User: The target is a Bro-N domain-containing protein from Bacteroidales.

Target sequence: MFQTFLINGKNKRYAMIKIGNFEIEYDRNAPERVAVKIETDKNGEVWLSKCDIARAYDVFVQSVNAGLKSLAKTGDFDEYTDVRVEHFIYNGKNCSTDLYGLKTIVALGFRMKGLKCEAFRKWAARRLAESFEAKKNTVILCMTGEKRKGLN

Starting minibinder sequence: MKTVRVEVKSPEGETKEAEITLEEAKEYLYSGELVPVEIDGEFYFIDVLLNEDDDNYELERRILNA

Predicted structure:
Amino acid sequence: MFQTFLINGKNKRYAMIKIGNFEIEYDRNAPERVAVKIETDKNGEVWLSKCDIARAYDVFVQSVNAGLKSLAKTGDFDEYTDVRVEHFIYNGKNCSTDLYGLKTIVALGFRMKGLKCEAFRKWAARRLAESFEAKKNTVILCMTGEKRKGLN
Amino acid sequence: MKTVRVEVKSPEGETKEAEITLEEAKEYLYSGELVPVEIDGEFYFIDVLLNEDDDNYELERRILNA
């Protein structure tokens, strides 16, 4: 059982349902040590509310709203396919809220401003480049060996 | 500016435009989408702050200084 309206300042707990987790460990004194932790459920999924996304990137939730609008304009977010509706009880009523999947969470890091967003983007670029460097070393050997074959 | 235009969401998920106080908007900026407000005796949740210019900087500055 969770209660989403228990915000009294003692624990600052949001009893919101989330699936998996997304965290950016960033130290401004050692920015090269940024670490991104992605914890998926049994199906490999992460679903977070706008509030949890804002906390993960250390931005206001309104920045998340702007990022979602930007993604929608470029066709990189569709509210009908990329949103999961989650239900909770507030003041005796069944209420609903939207959760956003990992694809959208990652894409938002590229649309928002902020130190954690910048750190996330640098981390993501490094990890992607490192993945291709392993494959690129194999491809570079092929390409440097014979890109231009003489038929003479 | 004494109020902020917003979209609010009913418990059933229906959206509409409304105006909220600067204090309510400030709570939303720190708390997110689950800030309840009462409008005409009905509960809603603040969903999105509306801004004419799509520039949130000036809007957020006014709210934080309230």

Advisor: Every structure and outcome here is a prediction, and none rests on a binding measurement.

User: The first trial mutates the binder from P to T at position 11. What happens?

Advisor: P11 sits in a loop, against target C95. The mutation brings a large predicted loss, with no reliable binding pose. Proline restricts the backbone, so it may hold this loop in a shape that fits the target.

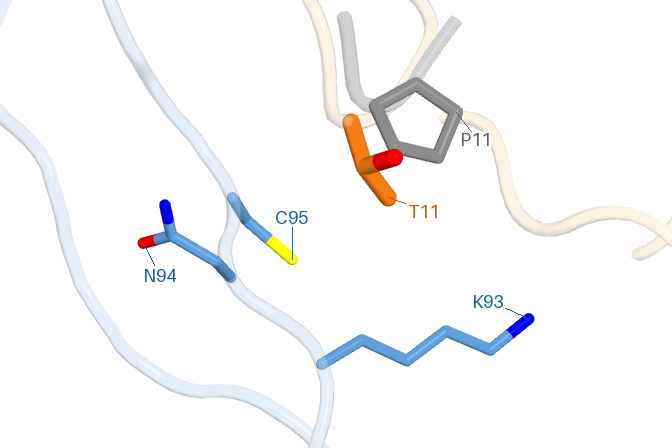
P to T at position 11 near target K93, N94 and C95, with the old side chain gray, the new one orange and the target blue. Only one of the repeated predictions is pictured each time, with dashes for its possible hydrogen bonds; a bond that most other predictions lack is treated as absent in the text.

User: What about E to Q at position 33?

Advisor: This loop glutamate lies against target K50 and hydrogen-bonds to target T97. Glutamine is expected to hurt badly, and the binder cannot be placed with confidence. The side chains are similar in shape, so the negative charge may be what matters.

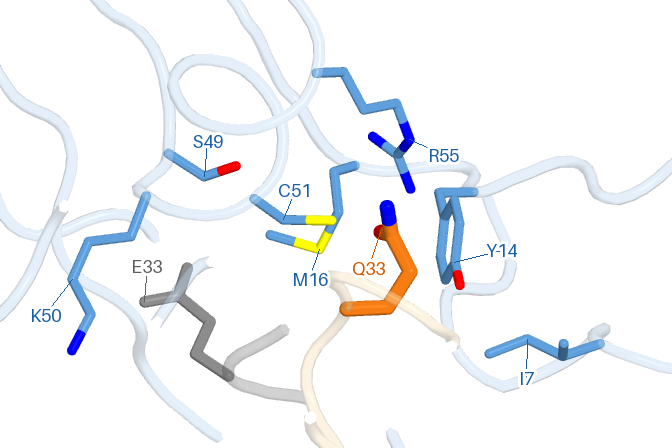
E to Q at position 33, overlaid on the earlier pose, near target K50, C51 and R55.

User: And S to T at position 31, with F to L at position 45?

Advisor: Loop residue S31 grazes target C51 and R55, while strand residue F45 nestles against target F88, Y90 and C95. The pair is predicted to be strongly deleterious, leaving the pose uncertain. Leucine may cover that aromatic patch poorly, but the threonine could also contribute.

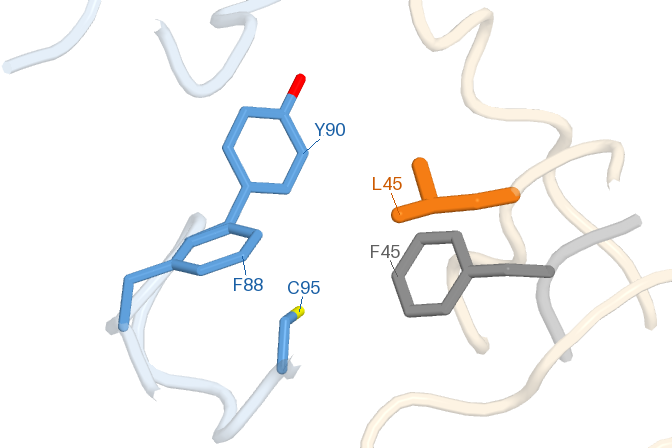
F to L at position 45, with target F88, Y90 and C95.

User: Next is E to F at position 19, with N to P at position 56.

Advisor: E19, on a strand, has no lasting target contact. N56, in the second helix, packs against and hydrogen-bonds to target Q62. The result is a predicted loss. F19 makes no steady contact either, and P56 trades Q62 for target A66. Binder Y57 and E60 pick up target S63 and Q62, respectively, but binder D54 loses its salt bridge to target K69. Proline may disturb the helix, though its effect is not isolated.

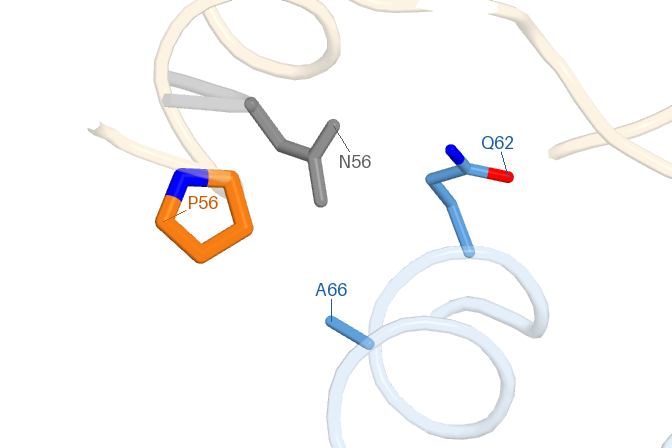
N to P at position 56, with target Q62 and A66.

User: How about E to Q at position 12 and F to Q at position 43?

Advisor: Loop residue E12 has no consistent target partner, and strand residue F43 only brushes target N91. Together the mutations are predicted to diminish binding sharply, and no dependable pose emerges. Such sparse contacts do not explain the result.

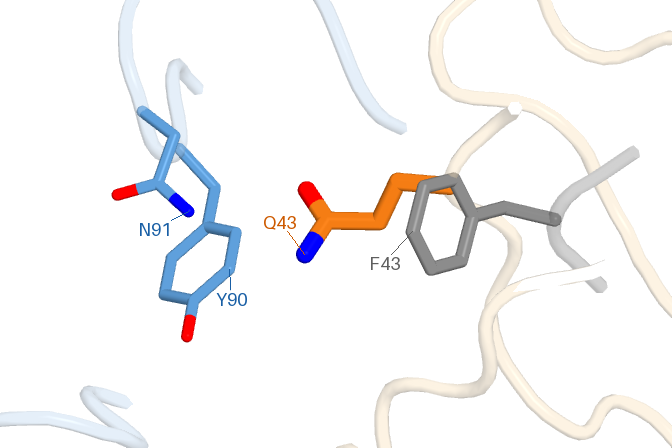
F to Q at position 43, with target Y90 and N91.

User: What of L to M at position 34, with L to Q at position 59?

Advisor: L34 rests on target F88 from a loop, while L59, in the second helix, has no stable target contact. This is a large predicted loss, with the pose unresolved. Flexible methionine may fit less snugly, or glutamine may weaken the binder's own packing.

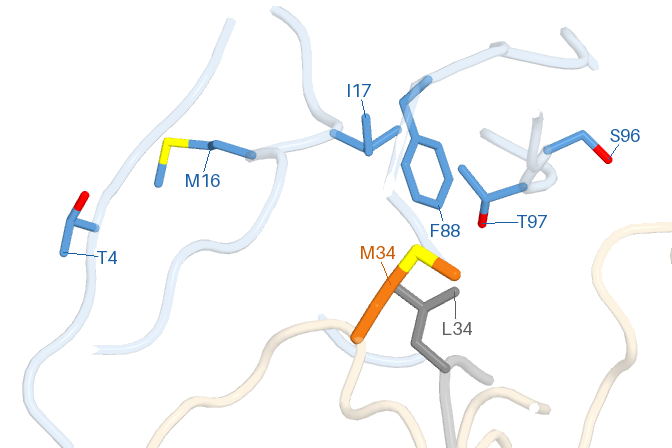
L to M at position 34, with target I17, F88 and T97.

User: And Y to Q at position 28, with S to E at position 31?

Advisor: Y28, in the first helix, lies on target V61 and hydrogen-bonds to target N65, and S31 skims target C51 and R55. The pair is expected to hurt severely, and the model finds no convincing pose. Losing a ring that offers both packing and a hydroxyl is a plausible cause, though the added charge may share the blame.

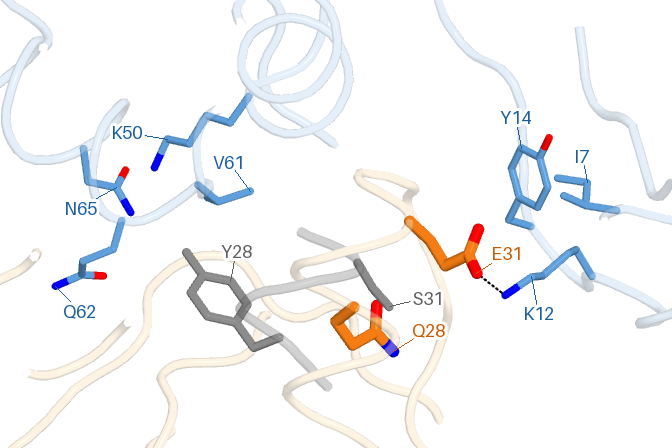
Y to Q at position 28 and S to E at position 31, near target K50, V61 and N65.

User: What does G to L at position 32 do?

Advisor: This loop glycine makes only glancing contact with target C51 and V61. Leucine is predicted to be beneficial, and the variant becomes the working design. The pose shifts: L32 packs against target R55 and forms a backbone hydrogen bond to it, while binder N56 reaches target A66. Leucine probably fills room that glycine leaves empty, beside the nonpolar stem of the arginine.

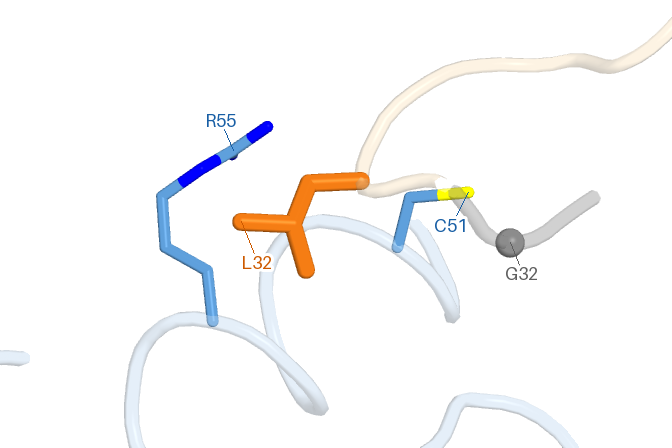
G to L at position 32, with the old binder laid onto the new pose, beside target C51 and R55.

User: On that background, what about F to Y at position 43?

Advisor: F43 now leans on target Y90. Tyrosine gives a large predicted loss and no trustworthy pose. Its added hydroxyl may be too bulky or too polar here, which would also fit the earlier result with polar glutamine.

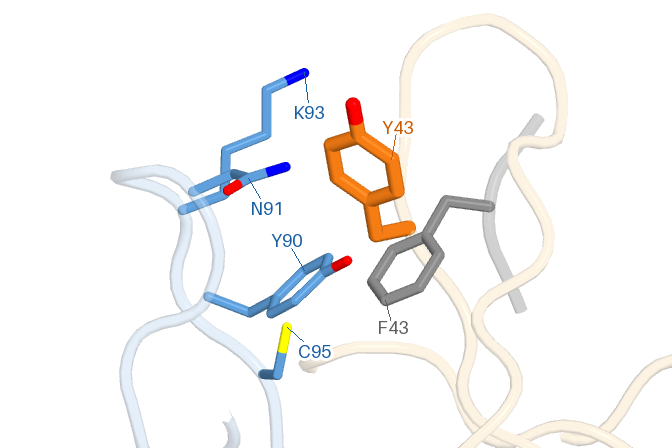
F to Y at position 43, with target Y90, N91, K93 and C95.

User: And E to M at position 33, with D to Q at position 54?

Advisor: In the working design, E33 touches target F5, and loop residue D54 forms a salt bridge with target K69. Binding is predicted to diminish greatly, and the placement becomes uncertain. Both mutations remove a negative charge, and either could be responsible.

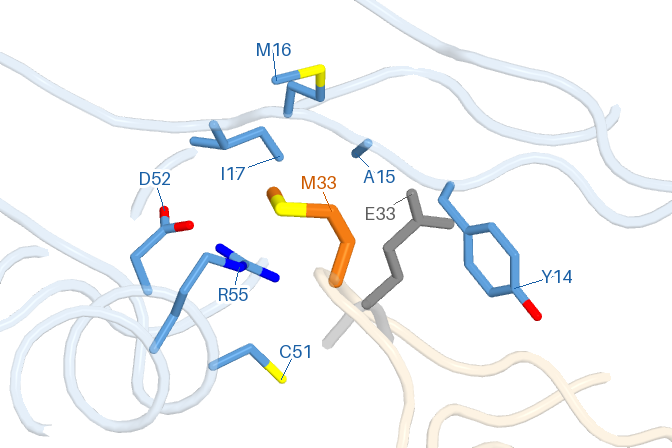
E to M at position 33, near target Y14, C51 and R55.

User: How about K to A at position 9, with E to K at position 27?

Advisor: K9, on the first strand, makes a salt bridge with target D98, and E27, in the first helix, just reaches target I7. The combination is predicted to be highly deleterious. Neither new residue holds a target contact, and binder P11 loses touch with target K93. The missing salt bridge is a likely cause, though the mutations are not separated here.

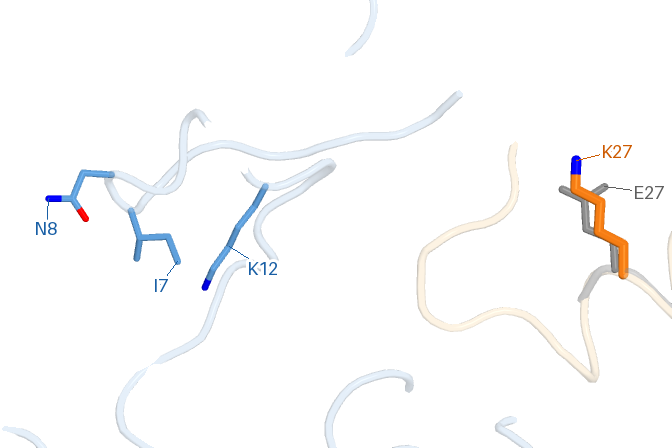
E to K at position 27, with target I7, N8 and K12.

User: Next is S to L at position 31, with E to S at position 33.

Advisor: S31 has no regular target contact at this point, and E33 sits against target F5. The predicted loss is large. The pose moves, with L31 against target F5 and Y14 and its backbone hydrogen-bonded to target R55, while S33 makes only faint contacts. Binder E27, V35 and P36 also engage target Y14. However, binder Y28 and D47 lose hydrogen bonds to target N65 and K50, respectively, and binder Y30 leaves target F60. The new contacts apparently cannot replace the old ones.

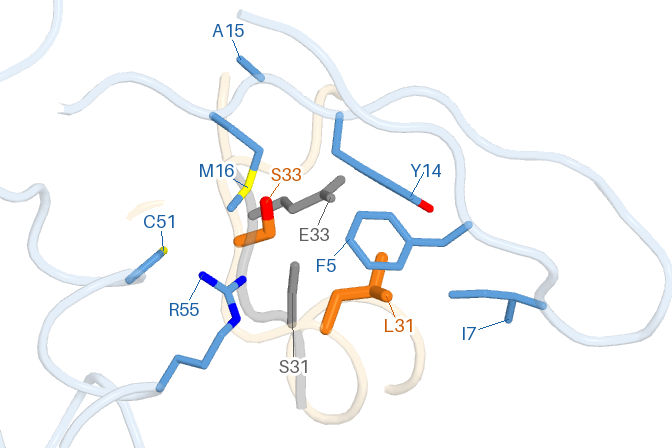
S to L at position 31 and E to S at position 33, near target F5, Y14 and R55.

User: What about L to V at position 34?

Advisor: L34 packs against target Y14 and F88, with a backbone hydrogen bond to Y14. Valine is expected to hurt considerably, leaving no credible pose. Since methionine also features in a loss, leucine's particular reach and shape may matter more than hydrophobicity alone.

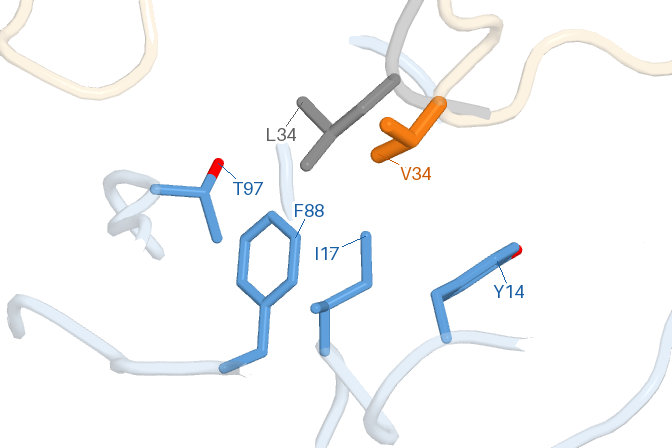
L to V at position 34, with target Y14, I17, F88 and T97.

User: And L to W at position 34, with E to S at position 60?

Advisor: L34 has those same contacts, and E60, in the second helix, lies on target F60. A large predicted loss follows. W34 touches target A15, I17, S49, F88 and T97, hydrogen-bonding to T97. Binder S60 stays on target F60, joined by binder Y57. But the pose shifts, pulling binder L29 and Y30 off target F60 and breaking binder L32's hydrogen bond to target R55. The bulky ring may push the binder out of place, though serine's part is unknown.

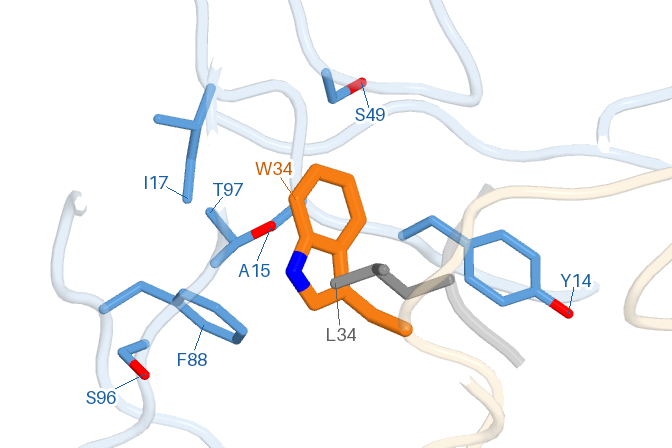
L to W at position 34, with target A15, I17, S49, F88 and T97.

User: What of N to D at position 56, with E to M at position 60?

Advisor: N56 packs against target Q62 and A66 and hydrogen-bonds to Q62, while E60 rests on target F60. The pair is predicted to boost binding, and both join L32 in the working design. D56 keeps the asparagine's contacts and adds a salt bridge to target K69. M60 spreads across target F60, Q62 and S63. Binder Y57 gains contact with target S63 and a hydrogen bond to the backbone of target K113. Charge pairing and broader nonpolar packing could both help, and neither can be credited alone.

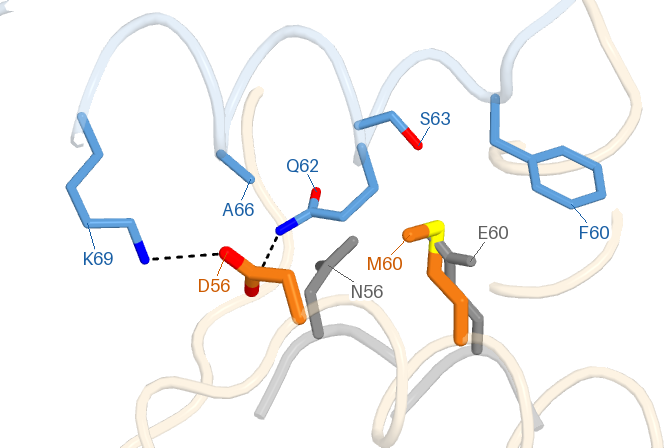
N to D at position 56 and E to M at position 60, with target F60, Q62, S63, A66 and K69.

User: How does L to I at position 29 fare?

Advisor: L29, in the first helix, sits against target F60. The mutation is predicted to be neutral and is not kept. I29 holds the same contact, suggesting that either isomer fits. Binder D56 loses its salt bridge, and binder Y57 trades its earlier contacts for a hydrogen bond to target S63, so those interactions may be dispensable.

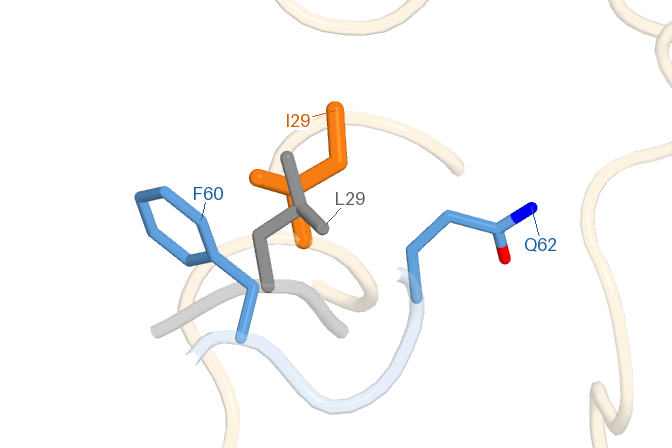
L to I at position 29, with target F60 and Q62.

User: And E to K at position 27, with F to M at position 43?

Advisor: E27 has no persistent target contact, and F43 rests on target Y90. Little change is expected, so the working design stands. K27 finds no steady partner and M43 still packs against Y90, though binder L32 loses contact with target A54. Position 43 seems to need a nonpolar side chain, not necessarily a ring. Tolerance of K27 here also hints that removing K9 drove the earlier loss.

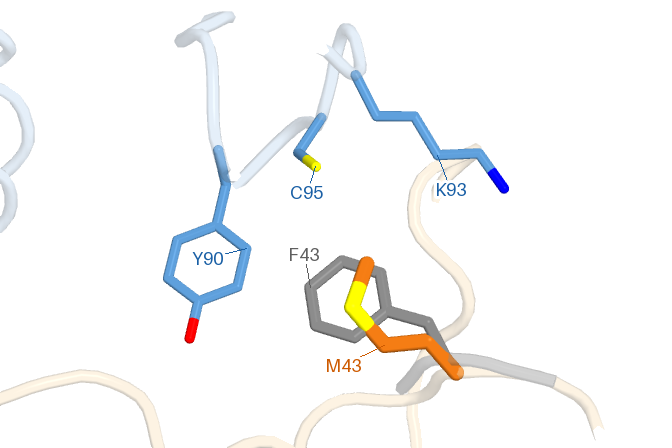
F to M at position 43, with target Y90, K93 and C95.

User: Which design is best overall, and what does this target want?

Advisor: The best carries G to L at position 32, N to D at position 56 and E to M at position 60, for a large predicted gain over the start and a confidently modelled interface.

Final sequence: MKTVRVEVKSPEGETKEAEITLEEAKEYLYSLELVPVEIDGEFYFIDVLLNEDDDDYELMRRILNA

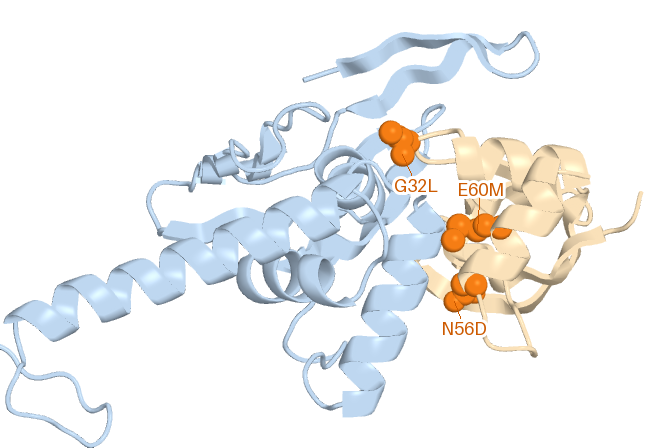
The final complex, with the target pale blue, the binder pale orange and the side chains that differ from the start as orange spheres.

The predictions favor nonpolar cover on two target patches. Binder L34, P36, F43 and F45 cover the one around target F88, Y90 and C95, with binder P11 also on C95. Binder L29, Y30, M60 and L64 gather around target F60. Leucine at binder position 32, against target A54 and R55, is the only gain traced to a single mutation.

Polar partners complete the modelled interface: binder K9 with target D98, binder D47 with target K50, binder Y28 with target N65, and binder D56 with target Q62 and K69. Several of these preferences rest on paired mutations or on contacts alone, so they are less certain.

The predictions favor keeping proline at binder position 11, glutamate at 33 and leucine at 34, while isoleucine at 29 and methionine at 43 appear tolerated. They argue against polar groups at 43, proline at 56, and bulky replacements that win local contacts while drawing the binder's first helix away from target F60.